# An antibody Fv against an FeS cluster biogenesis protein

Our target was an FeS cluster biogenesis domain-containing protein from Actinomycetota, or possibly one domain of it.

Target sequence: MDTDTAVLTVTPKAARKAHALAEKEGRPDAALRLRVVAGGCSGFSYELSFTDAPEPDDHVIEVEGFRVLVDPRSAPIVRGSTLEFNDALLGGGLKVLNPQATHECACGESFSI

The starting binder was an antibody Fv: VH: QVQLVQSGGGVVQPGRSLKLSCLASGYGVIKGSINWVKQRPGRGLEWIGRIATKKGNTHYNQDFKDRFTISRDKSKNTLYLQMNSLRPEDTAVYYCARSYKQRLQDWGQGTLVTVSS VL: DIQMTQSPSTLSASVGDRVTITCKASENIYSFLSWYQQKPGKAPKLLIYGASKLQTGVPSRFSGSGSGTDFTLTISSLQPDDFATYYCGQSYKPPLTFGQGTKVEVK

Computed backbone of the complex, before any changes:
């Protein structure tokens, strides 16, 4: 089962929006790193950051020439998730939809499993 | 359709400096980065570094960082490679090339630099 | 730094031959591999990107395959215009690095 379940699915729209943001910030060659960190009202939260240097054992997802990275510690926690882009005027942007999350904070910034 | 036109090469003595130019034009010129690539005679390709075309952020191969500087003049759409303390092994053709989406798709014609006494 | 090793260094071939050039990366670069063609006195020209995707304007006799560490460029039926030096290059992470080149010359 784990070999058939992708660590992360990245929609083409999310990849294009992330790449555009990277370019706007002067980092057209960077990858987007998704990391699960301790914090928030529910115990975990997602951290999205740009990096130019993938690390050994990163899980790499390529969509339309853009790289999204998940470190090996975060991978089991996000396995089966989708990174998408939400067009909502308020609260929109890049979102992680994680089927393993059993509770999310009302603010939407943290979760638990 | 990005076009890159290079200039500024020549013959120089060891220890001297030289500044190479790469004039960029065409649709999409502001996307991605301009890379500098060295090719010694009869040798392969060696990446020097790049500069983001929009914001000017730079990234260097550590082998070149101490003597080579990449810069730009946005008003002239020109990218530069400043080469200092030149050595005979710096004799090469130098290319500028635009990267976008993880490949070098547009190349300048190359500029020959000869470092000789 | 990721080392890229090409083989062979030189290849003698005739028009019409099927030509295969290989490129090996010292670590997993997924599909972030490009192939370039260079003729004497000219700049490199992008042929293949993403390991297998054909750049616009490149003849369909060129194809690329592989992922991870092992990659292949194939010319299905060599034409006179294809005598050149070929380079692989990785764009997975800086510094960008290239193979040493494969010269395809007339037999």
């Amino acid at each position: 089962m784990d070999t058939d379940t992708a660590v992360l699915t990245v929609t083409p729209k999310a990849a294009r929006k992330a790449h555009a943001l990277a370019e706007k910030e002067g980092r057209p060659d960077a990858a987007l790193r998704l990391r699960v960190v301790a914090g928030g009202c529910s115990g975990f939260s997602y951290e999205l950051s740009f990096t130019d240097a993938p690390e050994p054992d990163d899980h790499v997802i390529e969509v339309e020439g853009f790289r999204v990275l998940v470190d090996p510690r975060s991978a089991p926690i996000v396995r089966g998730s989708t990174l998408e882009f939400n067009d909502a005027l308020l609260g929109g942007g890049l979102k992680v939809l994680n089927p393993q999350a059993t509770h999310e904070c009302a603010c939407g910034e943290s979760f638990s499993i | 359709q990005v076009q890159l036109v290079q200039s500024g090469g020549g013959v120089v003595q060891p220890g001297r400096s030289l500044k190479l130019s790469c004039l960029a034009s065409g649709y999409g010129v502001i996307k991605g980065s301009i890379n500098w690539v060295k090719q010694r005679p009869g040798r392969g390709l060696e990446w020097i570094g790049r500069i983001a075309t929009k914001k000017g952020n730079t990234h260097y191969n550590q082998d070149f960082k101490d003597r080579f500087t990449i810069s730009r003049d946005k008003s002239k759409n020109t990218l530069y490679l400043q080469m200092n303390s030149l050595r005979p092994e710096d004799t090469a053709v130098y290319y500028c090339a635009r990267s976008y989406k993880q490949r070098l798709q547009d190349w300048g014609q190359g500029t020959l630099v000869t470092v000789s006494s | 730094d990721i080392q890229m090793t090409q083989s062979p260094s030189t290849l003698s071939a005739s028009v019409g031959d099927r030509v295969t050039i290989t490129c090996k990366a010292s670590e997993n670069i997924y599909s972030f591999l490009s192939w370039y063609q260079q003729k004497p006195g000219k700049a490199p020209k992008l042929l293949i990107y993403g390991a297998s995707k054909l750049q616009t304007g490149v003849p369909s006799r060129f194809s690329g395959s592989g992922s991870g560490t092992d990659f292949t460029l194939t010319i299905s039926s060599l034409q006179p215009d294809d005598f050149a030096t070929y380079y692989c290059g990785q764009s997975y992470k800086p510094p960008l690095t290239f193979g040493q080149g494969t010269k395809v010359e007339v037999k």

The site ran from a helix bearing H19 and E23, through a loop with G26, P28 and D29, across to P54, D58 and the strand residues V60, E62 and R67. Target residues go unprefixed here, while H: and L: mark the binder's heavy and light chains, each numbered sequentially. Every structure and outcome you will meet was computed, and none was measured.

## Around D29

We began with H:S33N, at a serine that hydrogen-bonded to D29. This variant was predicted to be a far weaker binder than the starting design, our running best. No reliable pose emerged, but asparagine may have been too long to take over that bond.

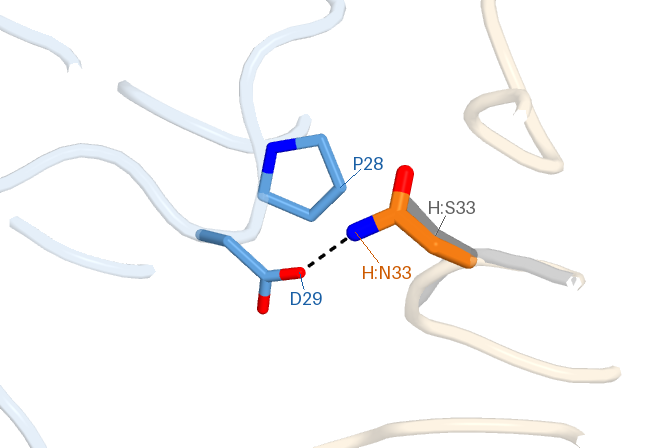
H:S33N near P28 and D29, with the old side chain gray, the new one orange and target residues blue. Each close-up shows one of several predicted models, with close polar atoms joined by dashes; the discussion ignores those that don't recur across predictions.

Next came H:R50Y with L:Y30W. The arginine formed a salt bridge with D29, and the tyrosine touched V60 and hydrogen-bonded to the D58 backbone. The predicted interaction suffered badly. The pose was uncertain; losing the charge pair was a plausible cause, though either swap could have contributed.

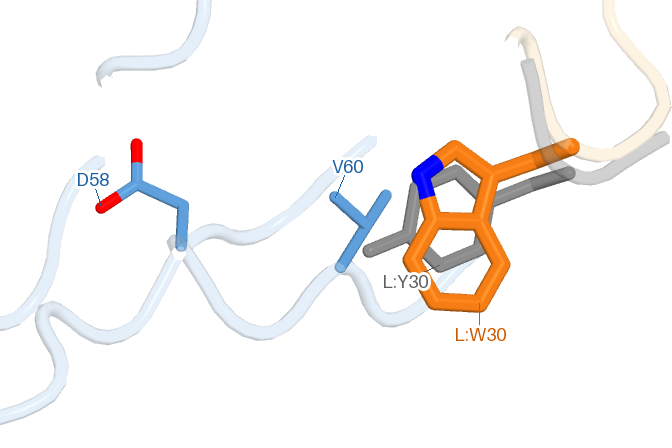
L:Y30W beside D58 and V60.

The following candidate combined H:I30E, where isoleucine grazed E23, with H:T53I, where threonine had no lasting contact. After these swaps, the binder was expected to bind tighter, and it became the running best. Neither new residue held on to the target, so the contacts left the gain unexplained.

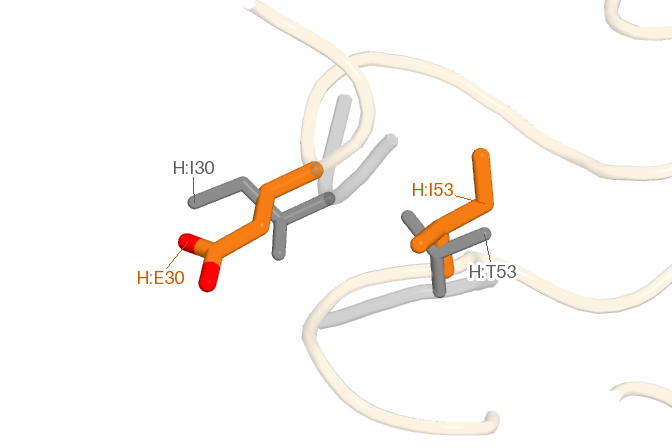
H:I30E and H:T53I, with no target residue close enough to draw.

Then H:S33G and H:R50G replaced both the hydrogen bond donor and the salt bridge partner of D29. The predicted call was sharply reduced binding, with no trustworthy pose. Glycines offered the carboxylate no side chain to pair with, and may also have loosened the loops.

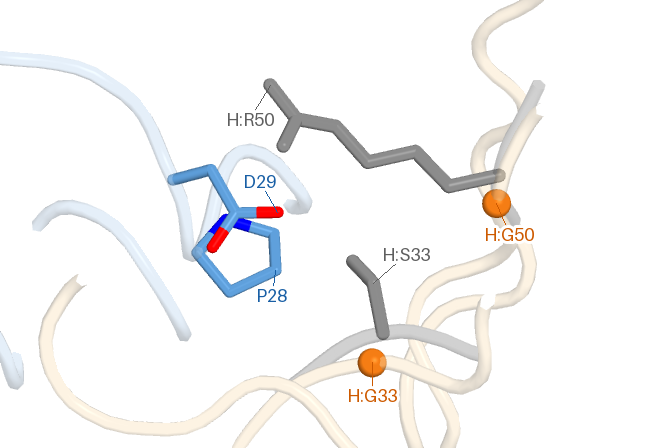
H:S33G and H:R50G near P28 and D29.

## CDR-H3 and the surrounding loops

Now consider H:Y100W, at a tyrosine resting against H19. This variant was a stronger binder in the prediction, and we carried it forward. Tryptophan reached H19, E23 and P28, its broader ring apparently spanning helix and loop. Nearby, H:K54 gained a salt bridge to E23, while H:G32 lost its backbone hydrogen bond there.

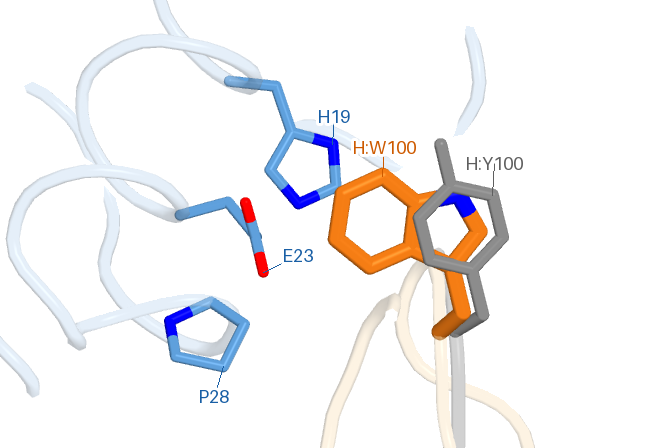
H:Y100W among H19, E23 and P28.

H:K31R and L:P94S changed residues that by then only brushed E23 and D52, respectively. The modelled interaction suffered. Arginine still only brushed E23, and serine lost touch with the target. Contacts appeared elsewhere, including a salt bridge from L:K53 to E62, so the decline had no clear explanation.

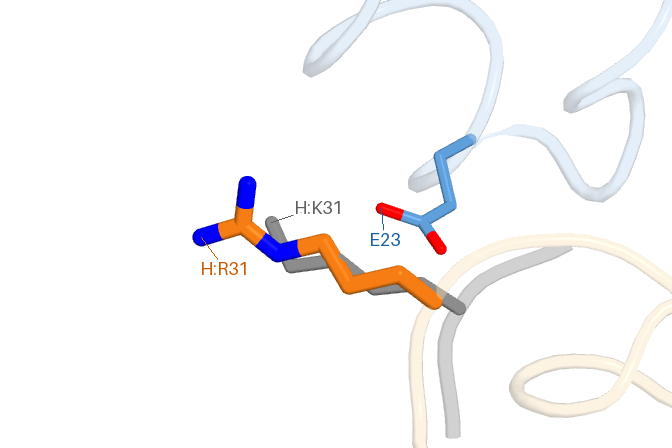
H:K31R beside E23.

H:Q102Y replaced a glutamine then in faint contact with D29, G65 and R67. After this swap, the binder was expected to bind as before, and the running best stayed. Tyrosine lay against those residues and F66, and hydrogen-bonded to the A30 and R67 backbones. Perhaps the cost of burying polar groups offset the extra contact.

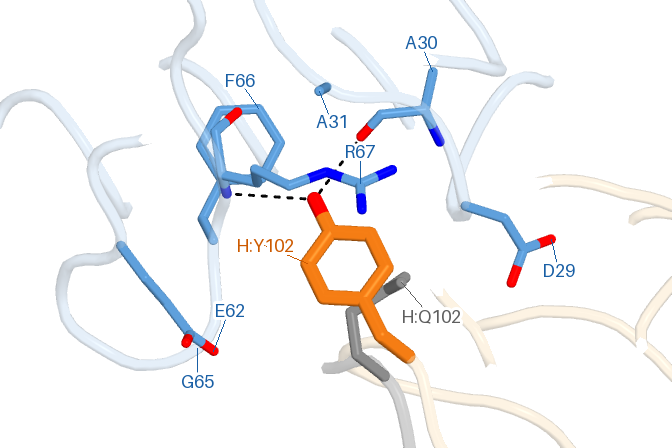
H:Q102Y with nearby residues including D29, A30, G65, F66 and R67.

We then paired H:H59Y, at a histidine skimming D52, with H:W100F, at the ring spanning H19, E23 and P28. The predicted call was reduced binding. Tyrosine settled against D52, but phenylalanine kept only H19, and the H:K54 salt bridge vanished. The smaller ring was the likelier culprit.

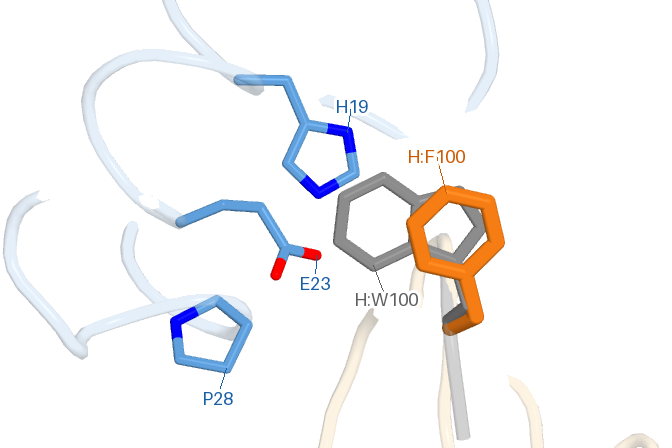
H:W100F near H19, E23 and P28.

H:Q102L revisited the lightly engaged glutamine, alongside L:Y30R at the tyrosine touching D58 and V60. This variant was computed to be a stronger binder and became the running best. Leucine packed against R67, while arginine kept the D58 backbone bond and the V60 contact. Positive charge may have suited that acidic stretch, but we could not divide the credit.

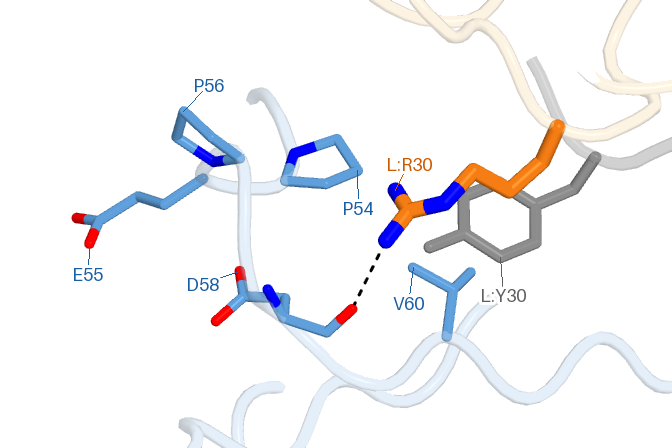
L:Y30R beside P54, E55, P56, D58 and V60.

## The helix end and the P28 loop

H:E30R changed a glutamate at the fringe of E23, and H:A52M an alanine sitting against P28. The predicted interaction suffered severely, and no dependable pose was found. Methionine may have crowded the proline, although the charge reversal could also have mattered.

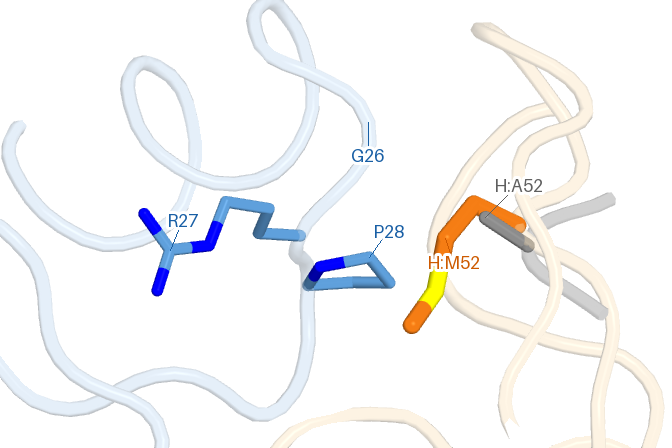
H:A52M near G26, R27 and P28.

H:G32R altered a glycine whose backbone again bonded to E23, and came with H:W100F at the ring spanning helix and loop. After these swaps, the binder was expected to bind more loosely. Arginine made a salt bridge with E23, but phenylalanine scarcely reached even H19. The new charge pair apparently could not make up for the lost packing.

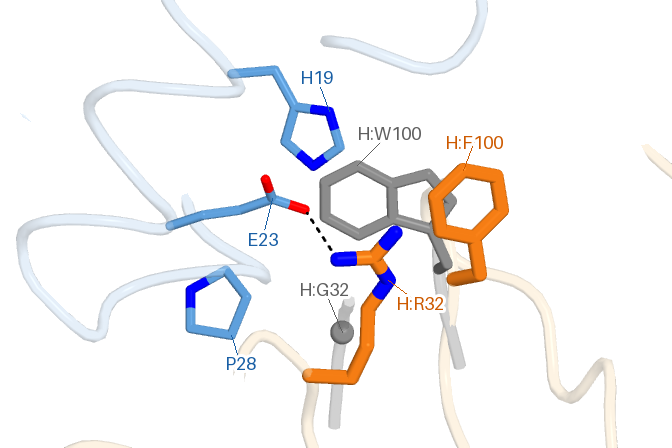
H:W100F and H:G32R around H19, E23 and P28.

H:K55Q, at a lysine lying against G26, was also tried with H:W100F. The predicted call was reduced binding. Glutamine kept G26 and added packing and a backbone hydrogen bond at K24, while phenylalanine held only H19. Suspicion again fell on the ring.

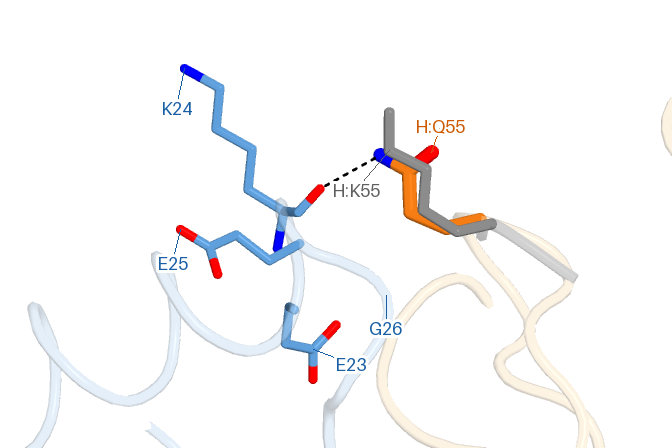
H:K55Q beside E23, K24, E25 and G26.

## D29 and the strands

H:R50Y returned to the D29 salt bridge, now with L:F32L, at a phenylalanine covering V60, E62 and R67. This variant was predicted to be a far weaker binder. Tyrosine hardly met D29, a hydrogen bond from H:S99 to that aspartate disappeared, and leucine retained only R67. Both patches had thinned, so either could have been responsible.

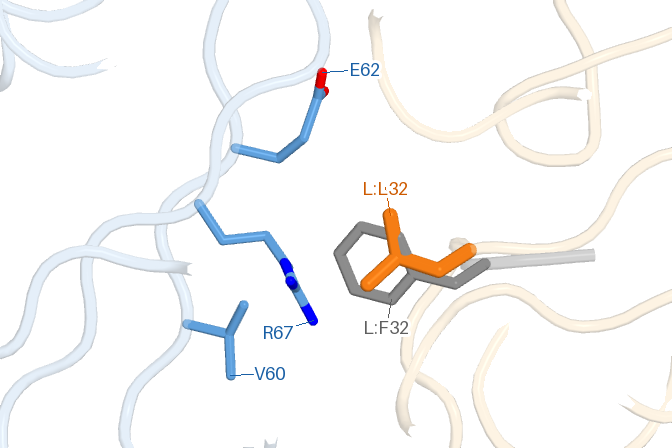
L:F32L near V60, E62 and R67.

H:R50I and L:F32E replaced the same salt-bridging arginine and strand-covering ring. The modelled interaction suffered heavily, leaving no credible pose. Isoleucine could not balance the charge of D29, and glutamate may have been repelled by E62.

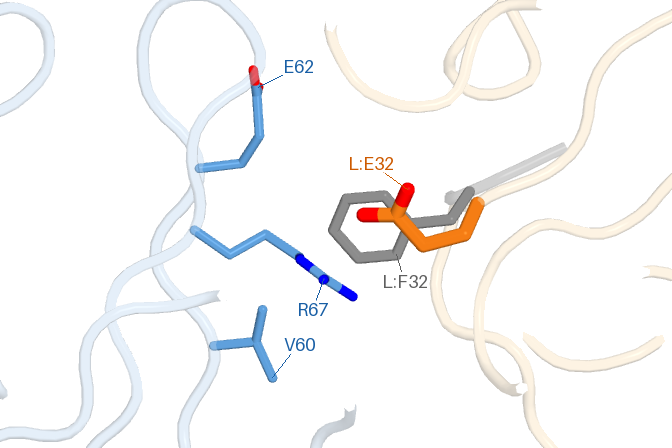
L:F32E, laid onto the earlier design's pose, near V60, E62 and R67.

## Both flanks of the site

H:G32N and H:K54H changed residues that met E23, through a backbone bond and side-chain packing respectively. After these swaps, the binder was expected to bind more loosely. Asparagine just grazed P28, histidine shifted to K24, and H:W100 lost H19. The grip on the helix seemed to have slipped.

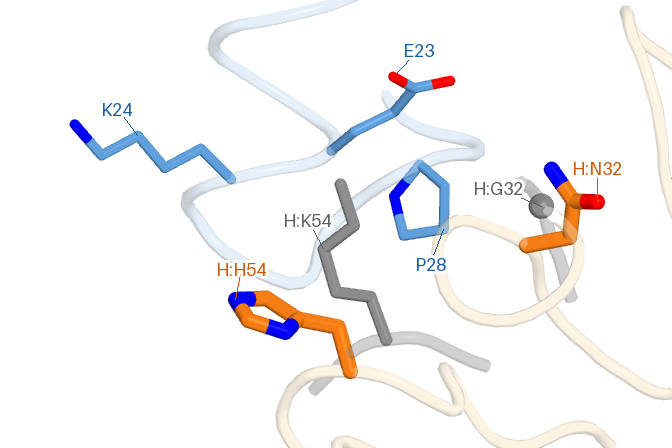
H:K54H and H:G32N around E23, K24 and P28.

H:K55M, at the lysine against G26, came with L:F32Q, at the ring over V60, E62 and R67. The predicted call was essentially unchanged binding, so the running best stayed. Methionine kept G26, and glutamine hydrogen-bonded to E62, which lost its salt bridge to L:K53. Both positions appeared to allow some latitude.

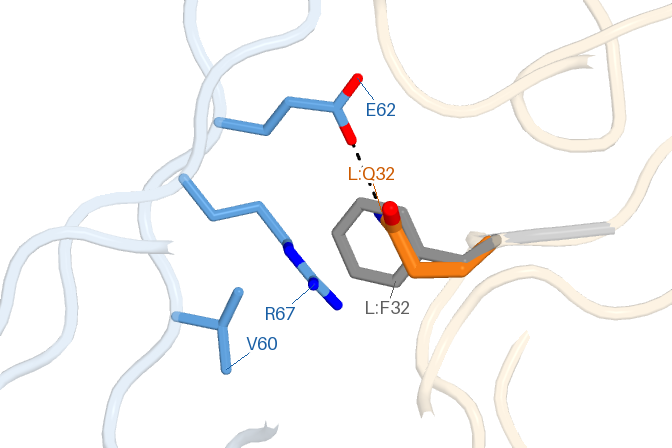
L:F32Q beside V60, E62 and R67.

H:K31I changed the lysine skimming E23, while H:W100Y restored the original ring where tryptophan touched H19, E23 and P28. This variant was a weaker binder in the prediction. Isoleucine still only skimmed E23, and tyrosine held H19 alone, which probably undid the earlier gain.

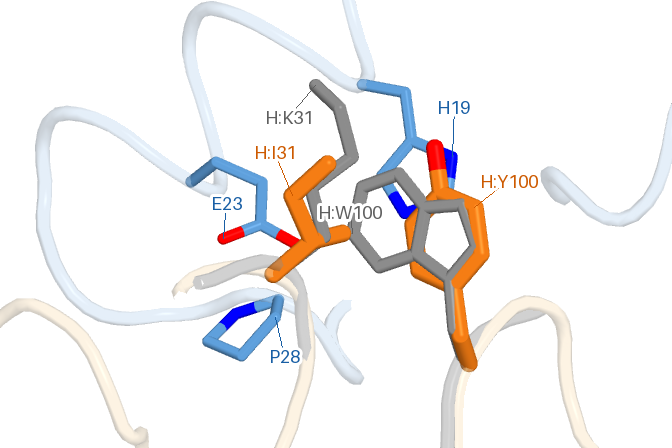
H:W100Y and H:K31I near H19, E23 and P28.

H:A52Q changed only the alanine against P28. The predicted interaction suffered greatly. Glutamine touched both G26 and P28, but the bond from H:S99 to D29 was lost. As with methionine, a longer side chain may have disturbed the seating of this loop.

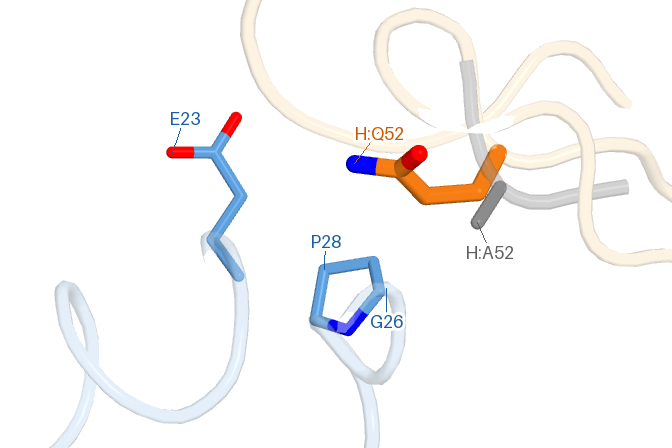
H:A52Q beside E23, G26 and P28.

## What this target wants

The best design overall carried H:I30E, H:T53I, H:Y100W, H:Q102L and L:Y30R. It was predicted to bind far better than the start, with a confidently modelled interface.

Final sequence: VH: QVQLVQSGGGVVQPGRSLKLSCLASGYGVEKGSINWVKQRPGRGLEWIGRIAIKKGNTHYNQDFKDRFTISRDKSKNTLYLQMNSLRPEDTAVYYCARSWKLRLQDWGQGTLVTVSS VL: DIQMTQSPSTLSASVGDRVTITCKASENIRSFLSWYQQKPGKAPKLLIYGASKLQTGVPSRFSGSGSGTDFTLTISSLQPDDFATYYCGQSYKPPLTFGQGTKVEVK

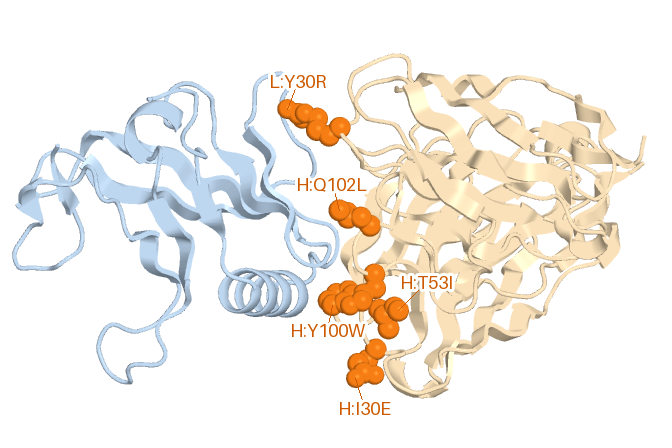
The whole final complex, with the target pale blue, the binder pale orange and side chains that differ from the start as orange spheres.

So what did the predictions favor? At D29, they favored a positive partner, H:R50, and small hydrogen bond donors, H:S33 and H:S99. Every candidate lacking the arginine fared far worse, though it was never swapped alone. Against P28 they favored the small H:A52, and across H19, E23 and P28 the broad ring of H:W100. H:G32 and H:K54 completed the hold on E23.

Toward the strands, the favored pairing was a nonpolar H:L102 against R67 with a positive L:R30 near D58, while L:Y92 bonded to the R67 backbone. L:F32 covered V60, E62 and R67, though a neutral hydrogen bond donor was tolerated there, as was methionine at H:K55 in the same candidate.

The predictions argued against stripping D29 of its partners, lengthening H:A52 or shrinking H:W100, and extra contacts alone did not guarantee better predicted binding.